The target is dehydrogenase/reductase SDR family member 11 from Homalodisca liturata.

Target sequence: MKKRNNEHGHVIMINSVAAHTSQYPIGGMYYASKHGVKVLAMCLRKELADRNSTIKVTCVSPGRTRTDIAGTPPPEWIAMEASDVATAVVNVLSASPVTQICEVIMTPVPTKFTIY

Starting binder: DESLEEAREYLKELAKEYKKSGSEEGKLMAKILEAIAEELPEKKFKDEEIFRRAVRGFMLAFMAFQ

The two are predicted to dock like this:
């Protein structure tokens, strides 16, 4: 991060919806590491609060998001785009100085997997 | 305005690093970072002063994807 004012900042951590599920399918270490990112954000936010910092911490956890590779996810599946996640990040940055959006959990609609 | 340009340059450089990984998660992250960089200079907000201050202090932390 270049020349940032330490008095006012905003840490944005991009994770996945796996950080908010209790299921452990094949690949349980992947889900555990994603839960770890959420915990790190919470710990950092607590530490900043203890120091009376105005630096904000937001954890963004997008669900199914389409990549550039054809068939991933299959074209018939509903998925978000990278720009949808980017818009959420810009909106988080636009909150008032005293407003900290702590978590953004976003999924496409309709969805077959509901976590909230 | 210099804070916006610095943030945009930072995001573009970071996207290049994620592209080098070659993983699907790294490529997606790069696309997200590039999209953020594009939205910063073209986004219109009612409270531009608040937005400029937020961008000035903007930091990104990313988890390595498996």
């Amino acid at each position: 991060m270049k020349k940032r004012n330490n008095e006012h900042g905003h840490v944005i951590m991009i994770n996945s919806v796996a950080a908010h599920t209790s299921q452990y399918p094949i690949g349980g270490m992947y889900y555990a590491s994603k839960h770890g990112v959420k915990v790190l954000a919470m710990c950092l936010r607590k530490e900043l609060a203890d120091r009376n910092s105005t630096i904000k911490v937001t954890c963004v956890s997008p669900g199914r998001t389409r990549t550039d590779i054809a068939g991933t996810p299959p074209p018939e599946w509903i998925a978000m785009e990278a720009s949808d996640v980017a818009t959420a990040v810009v909106n988080v940055l636009s909150a008032s100085p005293v407003t900290q959006i702590c978590e953004v959990i976003m999924t496409p609609v309709p969805t077959k997997f509901t976590i909230y | 305005d210099e804070s916006l340009e610095e943030a945009r340059e930072y995001l573009k450089e970071l996207a290049k690093e994620y592209k080098k990984s070659g993983s699907e998660e790294g490529k997606l992250m790069a696309k997200i970072l590039e999209a953020i960089a594009e939205e910063l200079p073209e986004k219109k907000f009612k409270d531009e002063e608040i937005f400029r201050r937020a961008v000035r202090g903007f930091m990104l932390a990313f988890m390595a994807f498996q």

All structures and outcomes here are model predictions, not experimental results.

## Round 1

Problem: Assuming E6K+E39N+F65L were built, would it beat the starting binder, our first reference?

Solution: Probably not; it is predicted to fall far short, with no reliable pose. Binder E6 and F65 lack lasting contacts, but E39, in helix 2, hydrogen-bonds to target T87 and packs against T87 and V90. The shorter asparagine may not reach them.

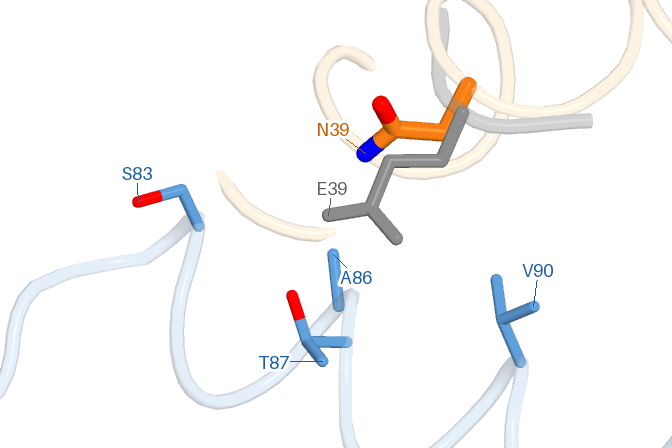
E39N near target T87 and V90, with the old side chain gray, the new one orange and target residues blue. Here and below, any dashes link polar atoms that lie close in one sampled model; the text goes by what most predictions agree on, which may be fewer bonds.

## Round 2

Problem: Does L28N+G57Q+F65E retain less affinity than the reference?

Solution: Yes, far less is predicted, and the model cannot place it confidently. Binder L28 rests on target T65, while G57, ending helix 3, grazes target H8, G9 and H10. Making L28 polar or crowding position 57 could each hurt.

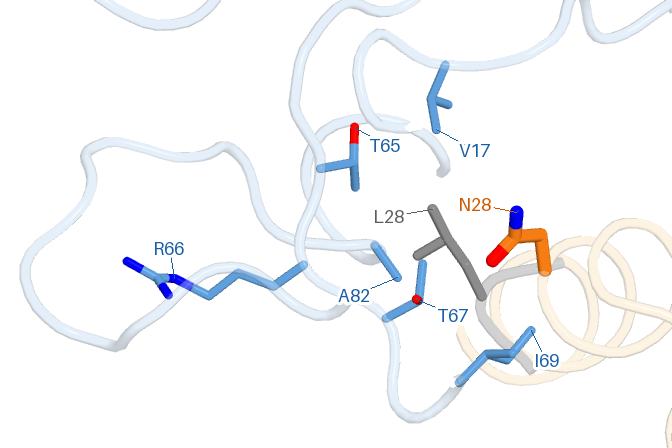
L28N near target T65, T67 and I69.

## Round 3

Problem: Suppose M29R+F51P+L60V+A61G were introduced. What would happen to binding?

Solution: It would probably weaken, and no dependable pose emerges. Binder M29 packs against target I14, and F51 against V90 and L93. In the binder's strand, L60 touches target I12 and A61 pairs backbones with it. Charge at a nonpolar contact, proline in helix 3 and flexible glycine in the strand are all plausible liabilities.

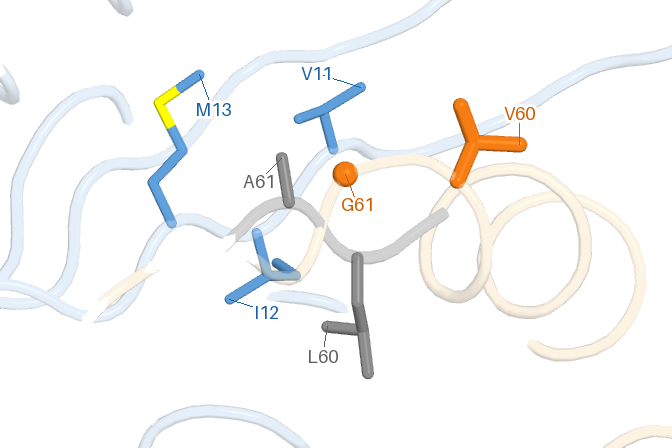
L60V+A61G beside target V11, I12 and M13.

## Round 4

Problem: If built, would E24V+K27L+I50Y outdo the reference?

Solution: Most likely, yes, and it becomes the reference. In helix 2, binder E24 only brushed target T67 and K27 had no steady partner; V24 and L27 both pack against target I69, a natural match for nonpolar side chains. Binder position 50 leaves target P97 for H8 and K56. The pose shifts, bringing binder F45 onto target L93 and D47 onto P97. No replacement can take sole credit.

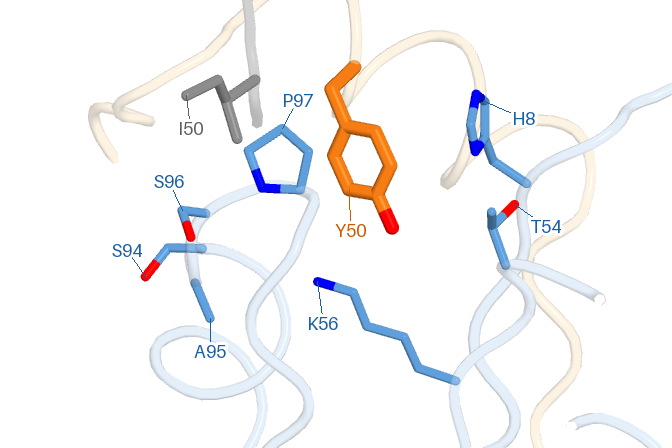
I50Y among target H8, K56 and P97.

## Round 5

Problem: Does Y50H+M59K+M63D hold less affinity than the reference?

Solution: Yes, much less is expected, with no trustworthy pose. Histidine offers target H8 and K56 a smaller ring than binder Y50 does. Binder M59 pairs backbones with target H10 and I12, and M63 packs against target M13, so the new charges may be poorly accommodated along this strand.

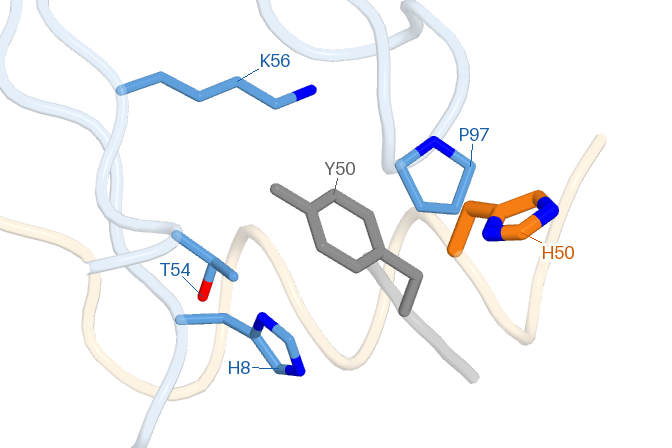
Y50H laid onto the reference pose, near target H8 and K56.

## Round 6

Problem: Suppose K43R were introduced. How would binding respond?

Solution: It would likely improve, and R43 is carried forward. In the loop after helix 2, both residues pack against target V90 and hydrogen-bond to N91. Arginine's broader head may suit that bond, but the contacts do not explain the gain: packing on target S94 disappears, as does binder E39's bond to the T87 backbone.

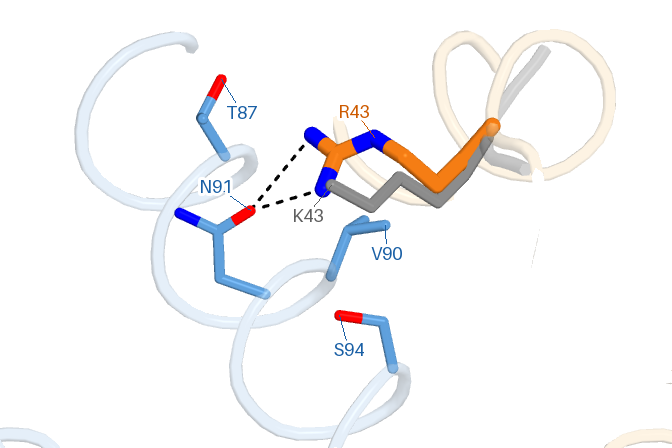
K43R near target V90, N91 and S94.

## Round 7

Problem: Assuming E39Q+M59K+L60D+F62H were built, would it bind better than the reference?

Solution: Probably not; it should fall far short, and its placement is uncertain. Glutamine could preserve binder E39's bond to target T87. Stronger suspects are the charges entering the binder's strand and the loss of nonpolar packing by L60 on target I12 and F62 on I14.

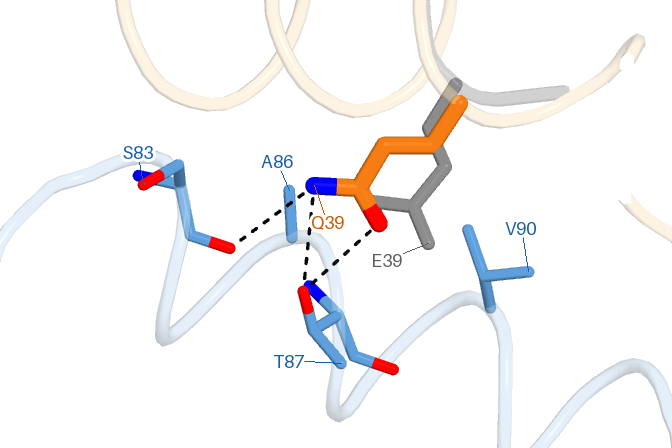
E39Q near target T87 and V90.

## Round 8

Problem: Does I32L retain less affinity than the reference?

Solution: Yes, far less in the prediction. Leucine, in helix 2, still touches target A82 and V85, but the pose moves, separating binder L28 from target T65 and F62 from I14. The two side chains are equal in size, so shape seems to matter here.

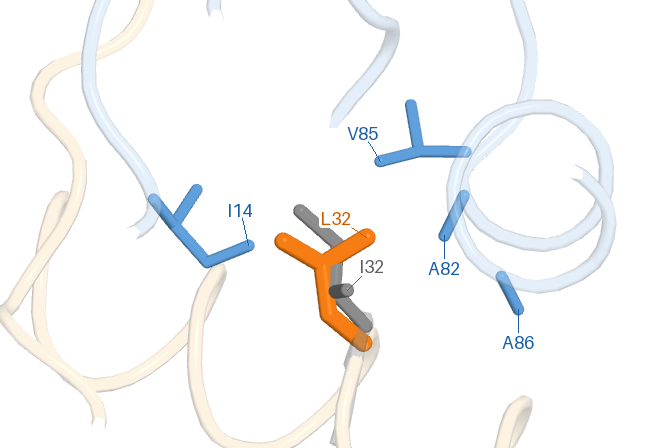
I32L against target A82 and V85.

## Round 9

Problem: What would happen to binding if I32H were introduced?

Solution: It would probably weaken sharply, leaving no credible pose. The side chains of target A82 and V85 suit isoleucine's hydrocarbon but offer a polar ring no hydrogen-bond partner.

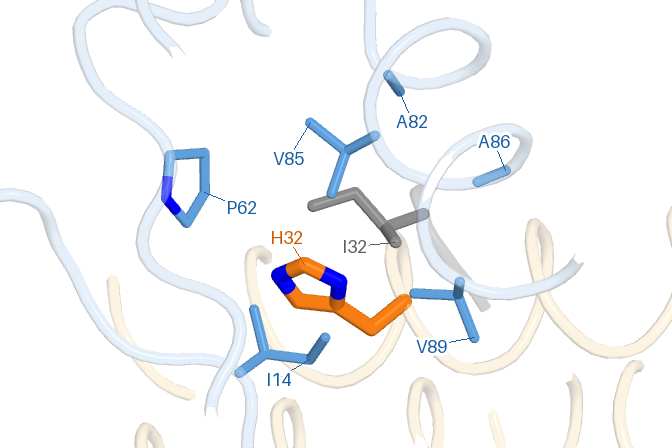
I32H laid onto the reference pose, near target A82 and V85.

## Round 10

Problem: Would K31E+E39P+F45L+F62M, once built, beat the reference?

Solution: Probably not; a large loss is predicted, without a settled pose. Binder K31 forms a salt bridge with target D68, which glutamate would repel. Proline at 39 gives up the bond to target T87 and may kink helix 2. Binder F45 and F62 also lose the rings that cover target V90, L93, S94 and I14.

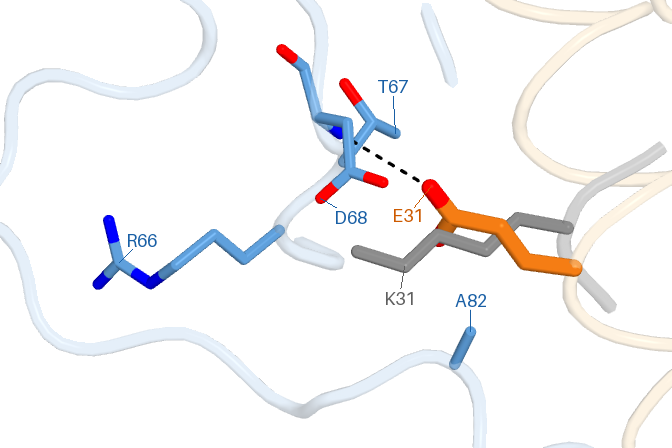
K31E near target D68 and A82.

## Round 11

Problem: Does I32A keep less affinity than the reference?

Solution: Yes, much less is computed, and no convincing pose is found. Alanine probably leaves a gap against target A82 and V85. Together with leucine and histidine, it suggests that this site needs isoleucine's size, shape and nonpolar character at once.

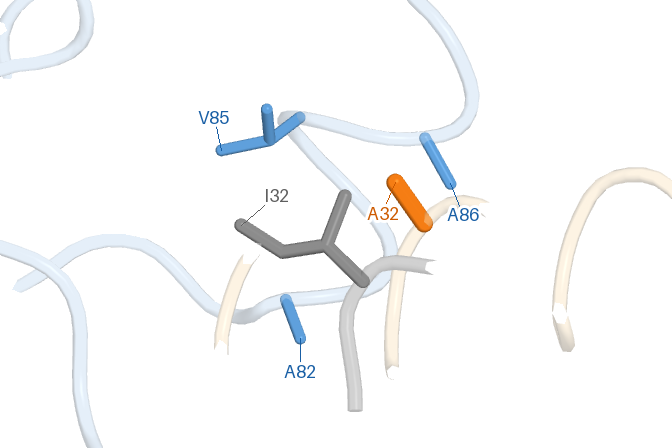
I32A laid onto the reference pose, near target A82, V85 and A86.

## Round 12

Problem: Suppose I36L+R53N+F58I were introduced. How would binding change?

Solution: It would probably weaken. Binder position 36 keeps target V89 but loses A86, and position 58 keeps target L93 but loses I12. N53 packs against target H8, which arginine only grazed. Elsewhere, binder E25 forms a salt bridge with target K34, while E39 and G57 bond to the backbones of T87 and H10. These gains apparently cannot offset the thinner nonpolar packing.

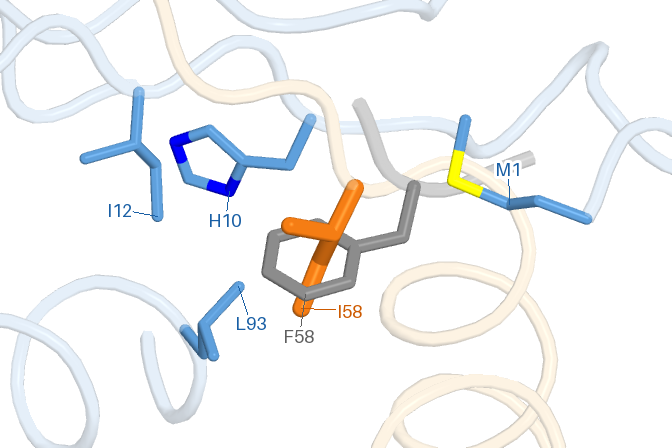
F58I near target I12 and L93.

## Round 13

Problem: Assuming M59Y were built, would it surpass the reference?

Solution: Probably not; they would be about even, so M59 stays. Tyrosine keeps the backbone pairing with target I12, though not with H10. Because this position works through its backbone, it may have some freedom of side chain.

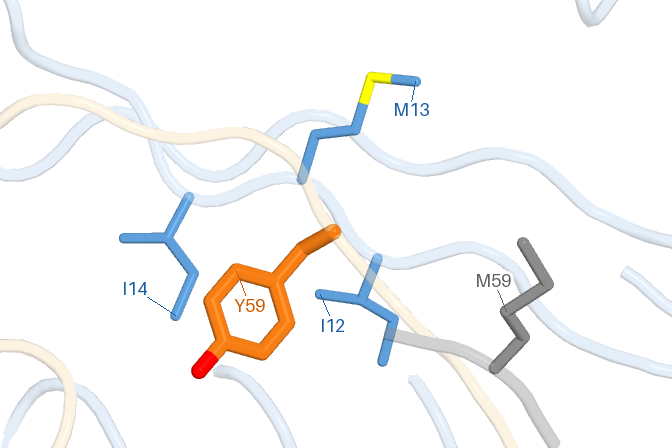
M59Y beside target I12, M13 and I14, with the old binder laid onto the new pose.

## Round 14

Problem: Does G57N+F58I+F62Y retain less affinity than the reference?

Solution: No, it is predicted to hold more and becomes the reference. Where glycine scarcely touched, binder N57 hydrogen-bonds to target E7 and the H8 backbone, and pairs backbones with H10. I58 again keeps target L93 and loses I12, while Y62 trades I14 for S16 and V17. Binder F65 gains target G36, and F45 loses V90. F58I also appeared in round 12's loss, so the new polar bonds are a likelier, though unproven, cause.

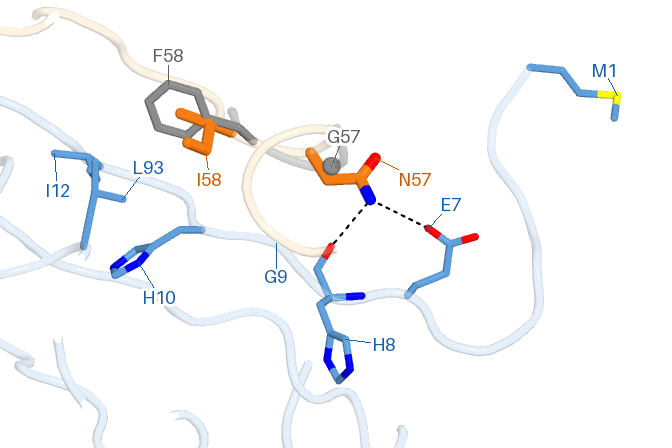
G57N+F58I near target E7, H8, H10 and L93.

## Round 15

Problem: Suppose A54R were introduced. What would become of binding?

Solution: It would probably weaken. Alanine, in helix 3, touches target H8; arginine adds G9, H10 and L93, including a hydrogen bond to the L93 backbone. However, its positive charge lies near target K56, and binder L40 and D47 lose target V90 and P97. Repulsion and displacement plausibly outweigh the added contacts.

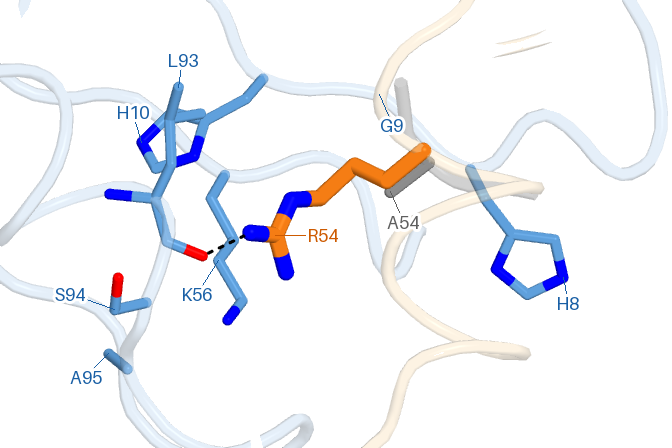
A54R among target H8, K56 and L93.

## Round 16

Problem: If Y50W+M59L+Y62F were built, would it beat the reference?

Solution: Probably not; it would fall far short. Binder W50 adds packing on target T54 but loses tyrosine's hydrogen bond to K56. L59 keeps its backbone pairing and adds target V11, while F62 returns from S16 and V17 to I14. Binder N57 loses its bonds to target E7 and H10, and L40 leaves V90. The extra packing seems a poor exchange for those hydrogen bonds.

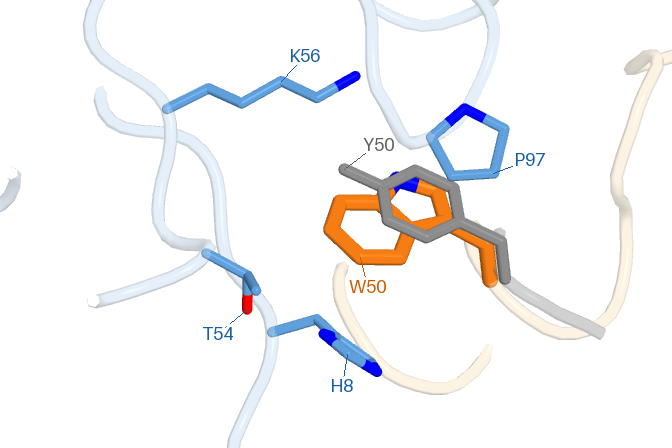
Y50W near target H8, T54, K56 and P97.

## Round 17

Problem: Does E39V+Y50F+L60S retain less affinity than the reference?

Solution: Yes, far less is expected, and the pose is unresolved. The new side chains at 39 and 50 cannot hydrogen-bond to target T87 and K56, and serine offers little to cover target I12. Any of these losses could contribute.

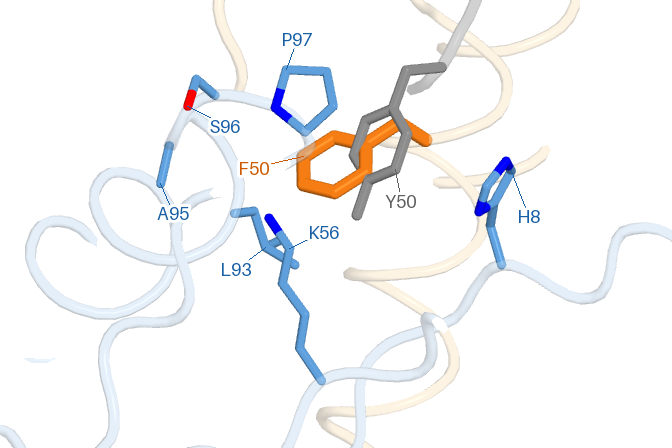
Y50F laid onto the reference pose, near target H8, K56 and P97.

## Round 18

Problem: How would binding fare if I36Y+F45I+N57D were introduced?

Solution: It would probably weaken greatly, with no reliable placement. Tyrosine may be too bulky for binder I36's place against target A86 and V89, and F45I removes the ring resting on target S94. Aspartate at 57 lacks asparagine's side-chain hydrogen-bond donor and could repel target E7.

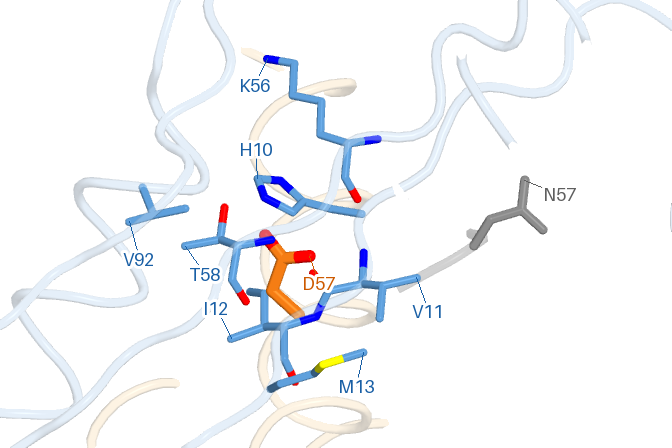
N57D laid onto the reference pose, near target H10, I12 and K56.

## Round 19

Problem: Assuming K46Y+D47N+F51V+A64Y were built, would it outperform the reference?

Solution: Most likely, yes, and all four are kept. Binder K46 had no steady partner, whereas Y46 lies across the target loop A95, S96 and P97. N47 gives up target P97, and V51 gains only a graze with L93. Y64 packs against target A19, where alanine merely brushed S16.

The pose shifts: binder F45 regains target V90 as L40 loses it, N57 pairs backbones with I12, and Y50 gains G9 but loses P97 and its bond to K56. The two new rings may help by covering more surface, though neither is tested alone.

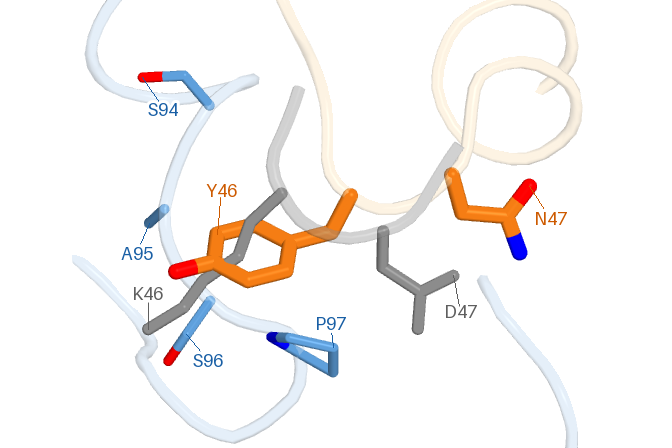
K46Y+D47N beside target A95, S96 and P97, with the old binder laid onto the new pose.

## What the predictions favor

The best design is that of round 19, which also carries the replacements from rounds 4, 6 and 14. It has a confidently modelled interface and is predicted to bind far better than the start.

Final binder: DESLEEAREYLKELAKEYKKSGSVEGLLMAKILEAIAEELPERKFYNEEYVRRAVRNIMLAYMYFQ

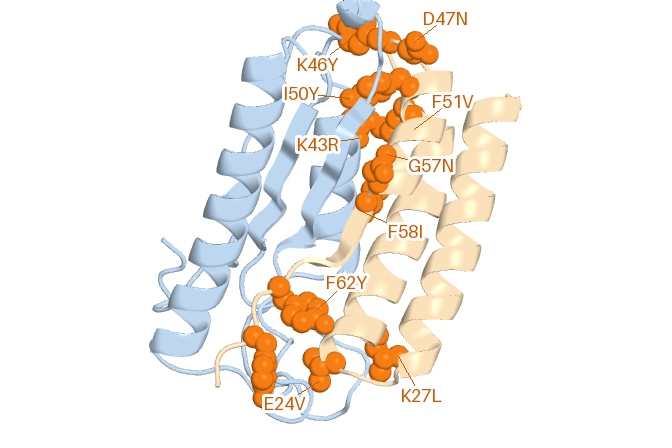
The final complex, with the target pale blue, the binder pale orange and side chains that differ from the start as orange spheres.

The predictions favor a closely fitted, nonpolar face on binder helix 2: I32 against target A82 and V85, I36 against A86 and V89, M29 against I14, and V24 and L27 against I69. Isoleucine at 32 is the clearest requirement. Around this face, they favor a positive charge at 31 for target D68, glutamate at 39 for T87, and arginine at 43 for N91.

Binder residues 57, 59 and 61 pair backbones with target I12, I14 and S16, while nonpolar I58 packs against I12 and I14. Aromatic side chains extend the interface: F45 on target V90, L93 and S94, Y46 on A95 to P97, Y50 on H8 to H10, and Y62 and Y64 on S16 and A19. Most of these preferences rest on grouped replacements and remain tentative.

The predictions argue against reshaping position 32 or placing arginine at 54, near target K56. Less directly, they disfavor charges in the pairing strand, proline within the helices, and trading hydrogen bonds for extra bulk.